Fitting a minibinder to an HTH deoR-type domain-containing protein

A surface that mixes oily side chains, charged groups and exposed backbone poses an awkward chemical problem. Covering hydrocarbon is favorable, but every polar group stripped of water needs a new partner. The site on this target, an HTH deoR-type domain-containing protein from Pseudomonadota, spread that mixture across helices, strands and loops.

The target sequence was: MERSQRITRINALLSRKGGATLAQIMEGLEVSRATVNRDLQLMRDQMNAPIVWDSHSGTYYLDSAKQTGPEFMLPGMWISPAQAYALLTLNNMVEKIAPSVLGPFLDPMRGLLKRMLYEAKFDLYGLDRKIEIDMPAMPRLGDLDFSNLIDALIQEQRASFIVRSPDGTEQTISGTPVKLRITAHGWSAQIQLQPTAEPVTVNVADIQKVLAANESAE

The starting minibinder, 94 residues long, was: GRTAEEYLEEILEIVERDGESPEGAERIGELLERLLDPGNDSAFRSMSRPAKYLLLGIAIFHAAFYEAIRKNAFYRFIFRENVEILLQMVRFES

A model of the two together, with the target as the first chain:
């Protein structure tokens, strides 16, 4: 049984109610204690699996409350080197279009993914050179302001938007972004100003600044 | 209502069977738009915050590389694998 298959099986065993003893893992995988211990150490140390040992029951289990990184991390997710490569490649390509979109998701696990690719002998330094993109024009919105728009959309929170009108005047509108339409021809946001009113549609290109509701001017 | 898992499973089926067709690409775009709708109680609202960020990244990638995903197996591989990662997240969290 290959290591990736063993790790998948160990994850399944440790996810069961009550977890699993070392003997149950050894029997289920048909491998030695030394092999199980090496696999558990790899999962814990290199894959950030939230493995806990309970000395009273003699069981191993997964405790999602001990998952490393922010609450947005993929709990118990075991990805292959090919999947790690595809995820980092997606981030590189999307970052060139809309910087910081995947940052809140990816930054806490970036080191783990890069170690997985290094061990699998993927060429991390050649990634940008292998991907050439003929891009549509980026939205004019700055990286922080775009991140604030995305965070407000995802978290369903109010934000303040400074929007330029066709006559060149700027208006501040406050509301919750409820939809982001992303097309090759342009990007638009629907912003709910009042719970009972129809959302207003704003071209992202017309947004000058986005401030989170609790953001301090400091 | 239709779950995030059901949307993602259809997207993967289209990629496998009709990934090179304009009709397949248009349908994928429609499914991604429905998945991104915060009013979609059975799909978007039931997804975890990390899953929502990954979904947004997938949707941006699909919109920006619409033709490349149809025409180039490398771009299609990147798209497919990330949809599979998202599907795995949704299944684990349900």
């Amino acid at each position: 049984m290959e290591r990736s298959q063993r790790i998948t099986r160990i994850n399944a065993l440790l996810s069961r109610k009550g977890g699993a003893t070392l003997a149950q893992i050894m029997e289920g995988l048909e491998v030695s204690r030394a092999t199980v211990n090496r696999d558990l150490q790899l999962m814990r140390d290199q894959m950030n699996a939230p493995i806990v040992w309970d000395s009273h029951s003699g069981t191993y289990y997964l405790d999602s409350a001990k998952q490393t990184g922010p609450e947005f991390m993929l709990p118990g997710m075991w990805i292959s080197p090919a999947q790690a490569y595809a995820l980092l490649t997606l981030n590189n390509m999307v970052e060139k279009i809309a910087p910081s979109v995947l940052g809140p998701f990816l930054d806490p696990m970036r080191g783990l993914l890069k170690r997985m690719l290094y061990e699998a002998k993927f060429d991390l330094y050649g990634l940008d050179r292998k991907i050439e993109i003929d891009m549509p024009a980026m939205p004019r919105l700055g990286d922080l302001d775009f991140s604030n728009l995305i965070d407000a959309l995802i978290q369903e929170q109010r934000a303040s938007f400074i929007v330029r009108s066709p006559d060149g005047t700027e208006q501040t509108i406050s509301g919750t972004p409820v939809k982001l339409r992303i097309t090759a021809h342009g990007w638009s946001a629907q912003i709910q100003l009042q719970p009972t009113a129809e959302p207003v549609t704003v071209n992202v290109a017309d947004i000058q600044k986005v401030l989170a509701a609790n953001e301090s001017a400091e | 209502g239709r779950t995030a898992e059901e949307y993602l499973e259809e997207i993967l089926e289209i990629v496998e069977r009709d990934g090179e067709s304009p009709e397949g690409a248009e349908r994928i775009g429609e499914l991604l738009e429905r998945l991104l709708d915060p009013g979609n109680d059975s799909a978007f609202r039931s997804m975890s915050r990390p899953a929502k960020y990954l979904l947004l990244g997938i949707a941006i990638f699909h919109a920006a590389f619409y033709e490349a995903i149809r025409k180039n197996a490398f771009y299609r591989f990147i798209f497919r694998e990330n949809v599979e990662i998202l599907l795995q997240m949704v299944r684990f969290e349900s």

Nothing was measured here; all structures and outcomes were computed predictions. Each variant was built from the best design so far, the parent, and displaced it only if predicted to be better.

Variant 1 combined p.Phe44Trp, p.Tyr53Arg and p.Phe74Asp, and its predicted binding outlook was positive. In binder helix 3, Tyr53 had hydrogen-bonded to target Asp151. Arginine made that a salt bridge and also bonded to the backbone of target Ser100 and Val101, a plausible benefit of its long, positive side chain. Binder Trp44 grazed target Leu153, while Asp74 traded target Tyr85, Thr89 and Ile131 for Leu127. All three replacements entered the new parent, their separate contributions unknown.

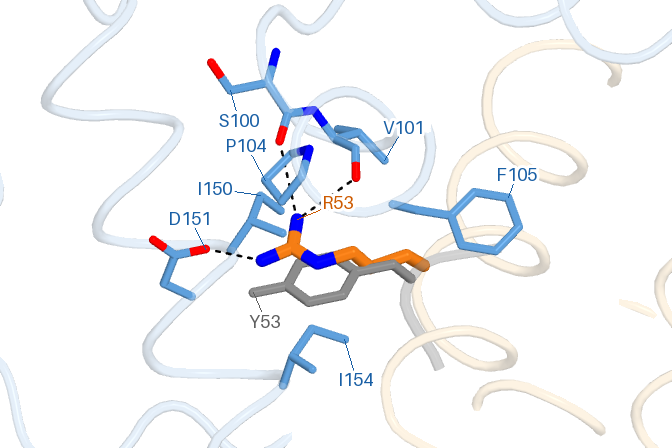
The p.Tyr53Arg replacement, old side chain gray and new orange, with target residues including Ser100, Val101 and Asp151 in blue. Only one of the repeated predictions is pictured each time, with dashes for its possible hydrogen bonds; some don't hold up in repeat predictions, and the text doesn't count them.

With p.Leu56Ile and p.Ile69Thr, variant 2 was predicted to hold the target more firmly, and both were kept. In helix 3, binder Leu56 had rested against target Ile154; isoleucine also reached Val101 and Ile150, suggesting a better fit to this oily patch. Position 69, in helix 4, showed no consistent contact in this comparison.

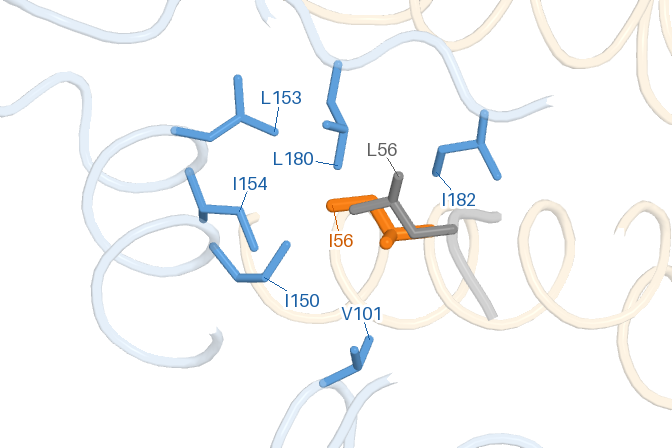
The p.Leu56Ile replacement beside target Val101, Ile150 and Ile154.

Variant 3, carrying p.Glu33Asp, p.Phe65Ala, p.Tyr66Asp and p.Tyr75Phe, was modelled as a probable improvement and became the parent. In binder helix 2, the shorter Asp33 kept a salt bridge to target Arg181 and added a salt bridge and backbone hydrogen bond with Lys179. Binder loop positions 65 and 66 lost their contacts, and position 75 moved from target Met93 to Ile131. Binder Asp37 also paired with target Lys179, so better charge matching may have outweighed the lost packing.

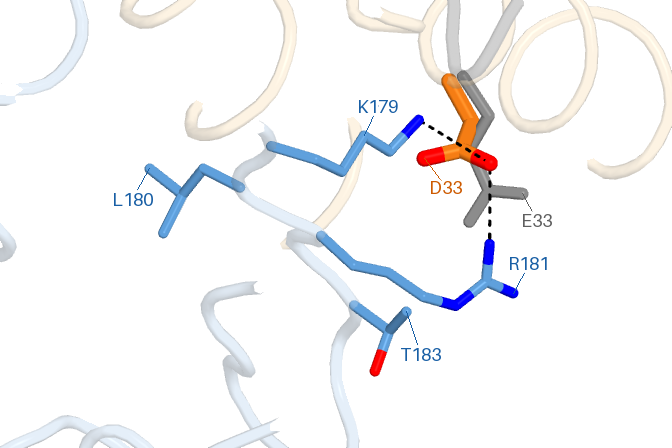
The p.Glu33Asp replacement beside target Lys179 and Arg181.

For variant 4, p.Leu36Gln with p.Arg49Gln, the computed outlook was neutral, so the parent stayed. Binder Gln36 still lay against target Lys179, and Gln49 kept target Ile154 while losing Gln155. Glutamine's methylene groups apparently supplied enough packing.

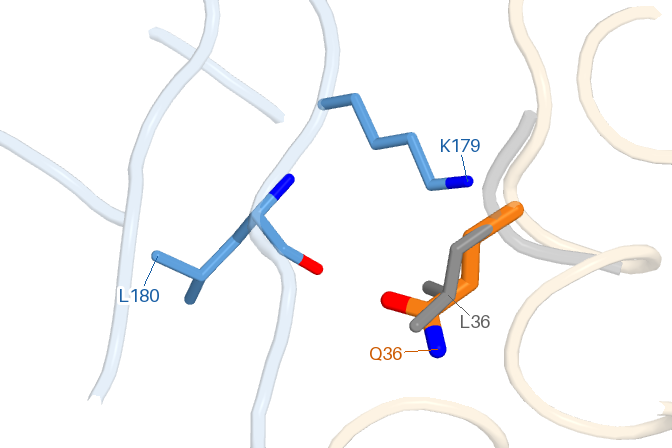
An overlay of p.Leu36Gln near target Lys179 and Leu180.

With p.Phe61Ile and p.Phe92Thr, variant 5 was expected to hold on about as firmly as the parent. Binder Ile61 preserved hydrophobic contact with target Leu90 and Met93 but lost Ile133, and Thr92 in helix 5 only brushed target Pro75 and Gly76. Neither aromatic ring seemed essential.

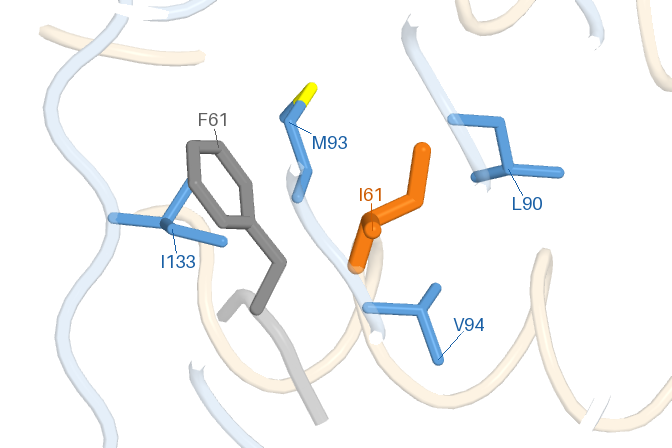
The p.Phe61Ile replacement beside target Leu90, Met93 and Ile133.

Variant 6, p.Asp37Tyr with p.Ile60Pro, was a probable impairment in the prediction. Binder Tyr37 could not keep the salt bridge to target Lys179, and Pro60 lost target Val94. Proline also lacks the amide hydrogen that helices rely on, so it may have strained helix 3.

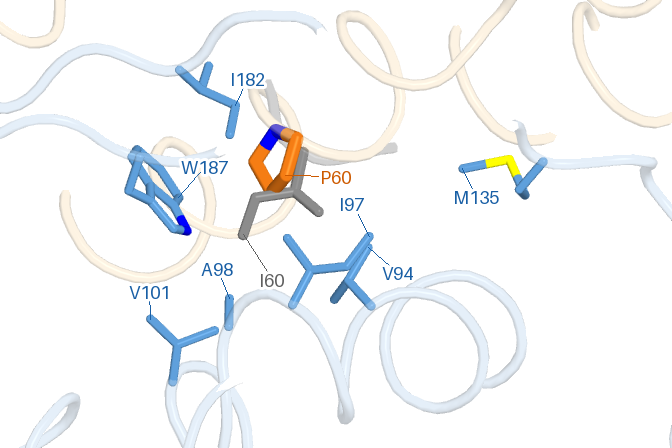
The p.Ile60Pro replacement among target Val94, Ile97, Ile182 and Trp187.

Variant 7 introduced p.Ala59Gln and p.Ala63Met, and its predicted outlook was negative. In helix 3, binder Ala63 had sat snugly against target Ile182 and Thr183, which methionine merely skimmed. Gln59 gained no firm contact, and binder Asp37 lost its salt bridge. The extra bulk perhaps held the surfaces apart.

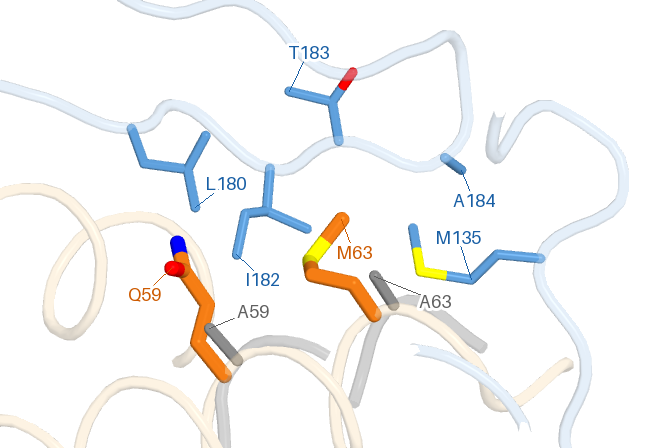
The p.Ala63Met and p.Ala59Gln replacements near target Leu180, Ile182 and Thr183.

With p.Pro38Ala, p.Ile56Met and p.Asp74Phe, variant 8 had a weaker predicted grip. Binder Ala38 gained a backbone hydrogen bond with target Val178, Met56 added target Ile150, and Phe74 regained target Tyr85 and Thr89. These gains did not explain the result, though a hydrogen bond that the parent now made from Thr69 to the backbone of target Glu132 disappeared.

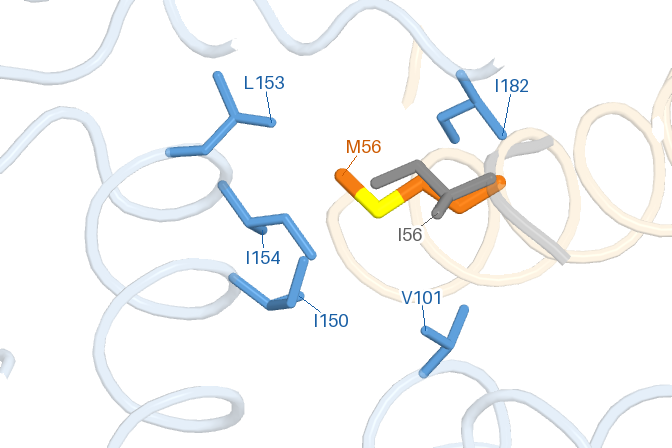
The p.Ile56Met replacement beside target Val101, Ile150 and Ile154.

Variant 9 paired p.Leu54Phe with p.Phe77Leu and was computed to be a probable setback. Binder position 54, in helix 3, exchanged target Leu102 for Leu87 and Phe105, while position 77, in helix 5, let go of target Ala82. Both stayed hydrophobic, so shape was the likelier problem.

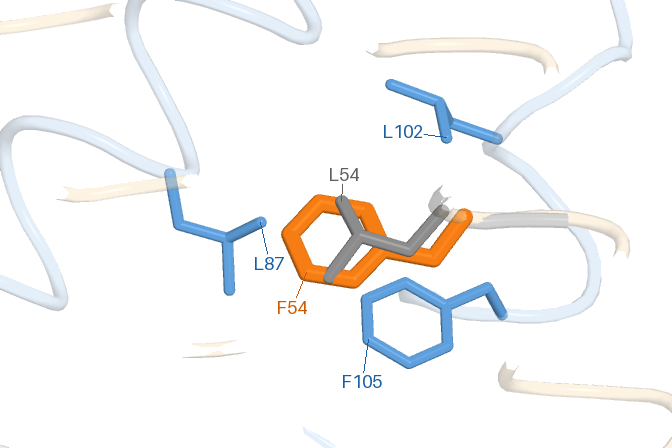
An overlay of p.Leu54Phe near target Leu87, Leu102 and Phe105.

For variant 10, with p.Trp44Phe, p.Ala63Ser and p.Asp74Phe, the predicted outlook was strongly negative. The smaller ring at binder loop position 44 lost target Leu153, while Ser63 kept alanine's contacts. Phe74 again reached target Tyr85 and Thr89 at the expense of Leu127. Hydrogen bonds to the backbone of target Glu132 and Asp134 vanished, suggesting a poorer fit along that loop.

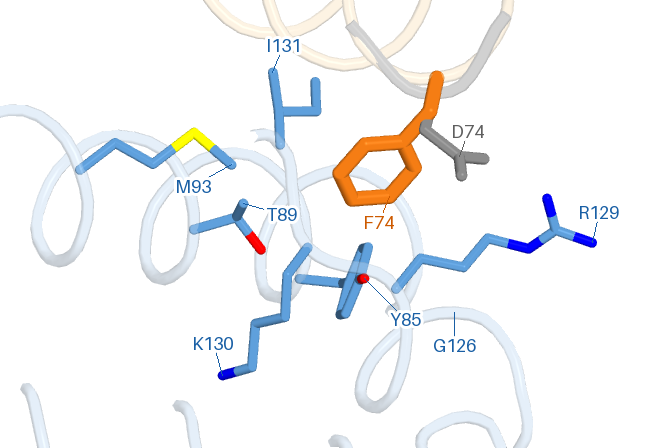
The p.Asp74Phe replacement beside target Tyr85, Thr89 and Ile131.

With p.Pro38Ser, p.Trp44Phe, p.Arg53Tyr and p.Ala63Arg, variant 11 was predicted to hold the target far less firmly. Binder Tyr53 surrendered the salt bridge to target Asp151 and the bonds to Ser100 and Val101. Binder Ser38 and Arg63 found hydrogen bonds to target backbone, and Phe44 kept target Leu153, but binder Ile60 lost target Ile182. Both the missing arginine network and crowding at position 63 may have contributed.

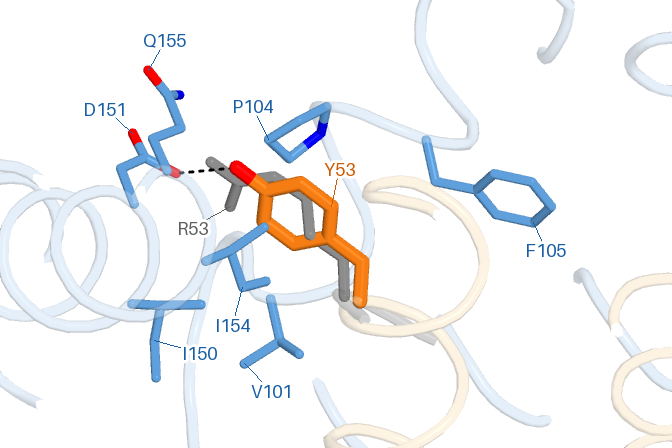
The p.Arg53Tyr replacement beside target Val101, Pro104 and Asp151.

Variant 12 brought p.Asp33Gln, p.Arg49Tyr, p.Ile60Trp and p.Phe92Val, modelled together as a probable impairment. Neutral Gln33 lost the salt bridges to target Lys179 and Arg181, a plausible cost. Binder Trp60 added bulk without new partners, and the backbone bond to target Asp134 was lost. A hydrogen bond from Tyr49 to target Asp151 and Val92's shift to target Met77 apparently did not compensate.

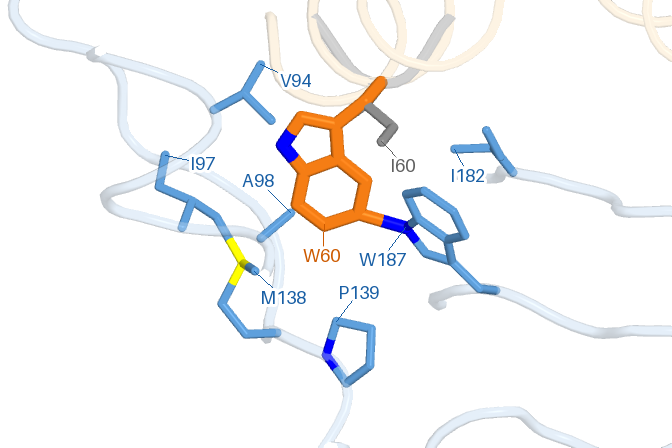
An overlay of p.Ile60Trp among target Val94, Ile97, Ile182 and Trp187.

Variant 13 carried p.Arg49Ala, p.Ala59Ser and p.Phe92Ala, with a neutral computed outlook. Binder Ala49 largely withdrew from target Ile154 and Gln155, Ala92 left target Gly76, and Ser59 remained at the fringe of target Ile182. The large side chains at 49 and 92 therefore seemed to contribute little.

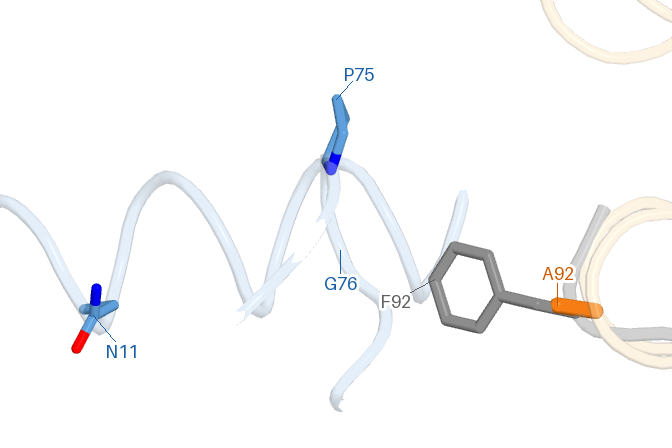
The p.Phe92Ala replacement near target Pro75 and Gly76.

With p.Ala63Pro and p.Glu81Lys, variant 14 was expected to bind less firmly. Both binder positions kept their neighbors, and Pro63 added target Met135. However, the adjacent Ala64 lost its backbone bond with target Asp134, and some polar links to target Lys179 broke. Proline may have distorted helix 3, although the charge reversal in helix 5 could also have mattered.

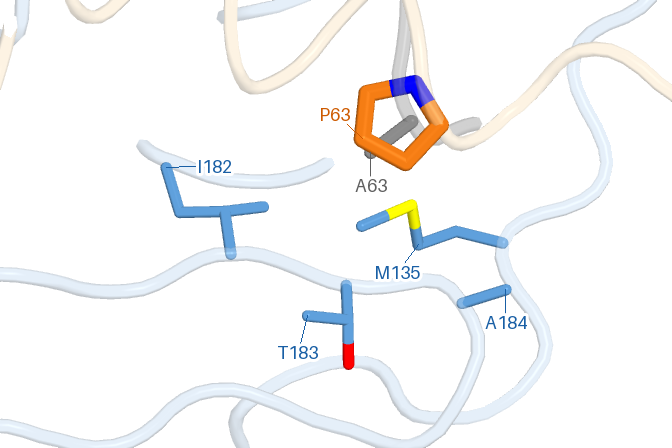
The p.Ala63Pro replacement beside target Met135, Ile182 and Thr183.

Variant 15, combining p.Leu54Arg, p.Phe77Trp and p.Ile85Ser, was predicted to be a severe impairment. Binder Arg54 left target Leu102 and brought a charge against Phe105. In helix 5, Trp77 and Ser85 lost target Ala82 and Gln83, respectively. The whole binder shifted, suggesting that the original hydrophobic residues had together helped seat it.

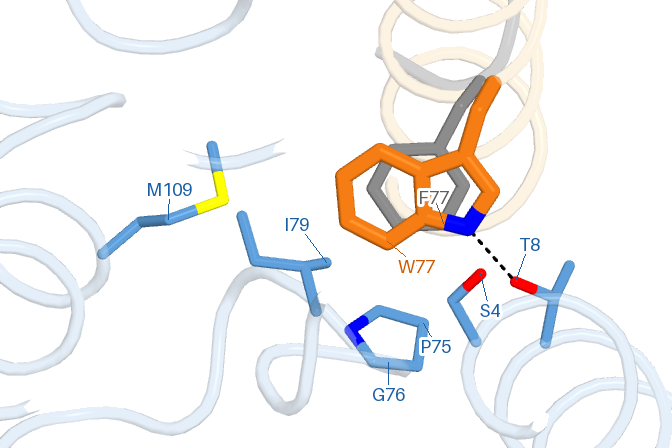
An overlay of p.Phe77Trp near target Ser4, Thr8 and Ile79.

For variant 16, with p.Leu36Phe, p.Pro50Met and p.Phe61Trp, the predicted outlook was neutral. Each larger side chain reached further: Phe36 to target Leu180, Met50 to target Pro75, and Trp61 to target Val94 and Ile131. Lost hydrogen bonds from binder Asp33 and Thr69 may have cancelled the added packing.

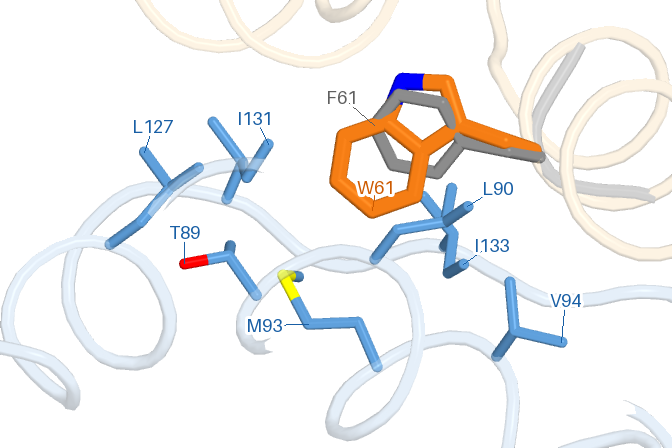
An overlay of p.Phe61Trp among target Leu90, Met93, Val94 and Ile131.

With p.Leu36Trp, p.Arg49Ser, p.Thr69Met and p.Gln88Tyr, variant 17 had a looser modelled hold. Binder Trp36 spread onto target Leu153, Leu180 and Ile182, Ser49 hardly reached target Ile154, and Tyr88 stayed on target Met77. Met69, lacking threonine's hydroxyl, lost the bond to target Glu132, and binder Ala64 parted from target Ile133 and Asp134. Extra packing again seemed a poor exchange for pairing with that loop.

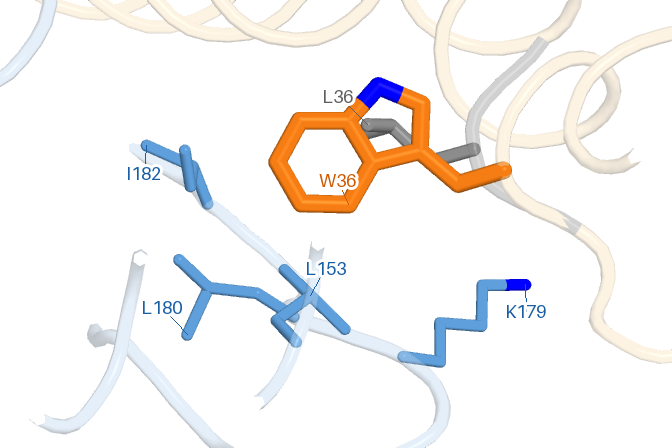
The p.Leu36Trp replacement beside target Leu153, Lys179, Leu180 and Ile182.

Variant 18 combined p.Asp37Tyr, p.Lys52Ser, p.Phe61Met and p.Asp74Ser, and was computed to be a major setback. Binder Tyr37 forfeited the salt bridge to target Lys179, Met61 lost target Ile133, and Ser74 lost target Leu127, while Ser52 stayed on target Ile154. The backbone bond to target Asp134 also went, so several losses may have accumulated.

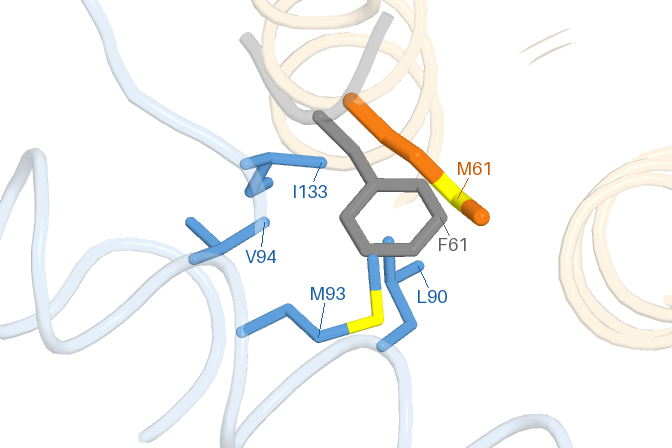
The p.Phe61Met replacement beside target Leu90, Met93 and Ile133.

The best design overall was variant 3, predicted to be far better than the start, with a confidently modelled interface. It carried p.Glu33Asp, p.Phe44Trp, p.Tyr53Arg, p.Leu56Ile, p.Phe65Ala, p.Tyr66Asp, p.Ile69Thr, p.Phe74Asp and p.Tyr75Phe.

Its sequence was: GRTAEEYLEEILEIVERDGESPEGAERIGELLDRLLDPGNDSAWRSMSRPAKRLLIGIAIFHAAADEATRKNADFRFIFRENVEILLQMVRFES

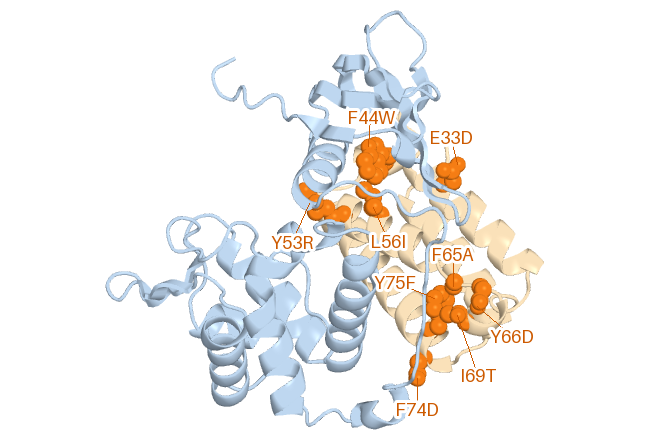
The final complex, target pale blue and binder pale orange, with side chains that differ from the start as orange spheres.

Because replacements always came in groups, the preferences of single positions remained inferences. The predictions favored a hydrophobic face on binder helix 3: Ile56 against target Val101 and Ile154, Ile60 among target Val94, Ile97, Ile182 and Trp187, a nonpolar residue at 61, and a small alanine at 63. Around it they favored matched charges, with binder Asp33 and Asp37 facing the target's Lys179 and Arg181 patch, and Arg53 facing target Asp151. They also favored binder Trp44 on target Leu153, aspartate over phenylalanine at 74, and hydrogen bonds from binder Ala64 and Thr69 to the backbone of target Asp134 and Glu132.

Binder positions 49 and 92 appeared forgiving. The predictions went against variants that put proline at 60 or 63, enlarged 63, removed the acids at 33 or 37, or reshaped the hydrophobic residues at 54, 77 and 85. Added bulk brought no predicted gain when polar pairings were lost along the way.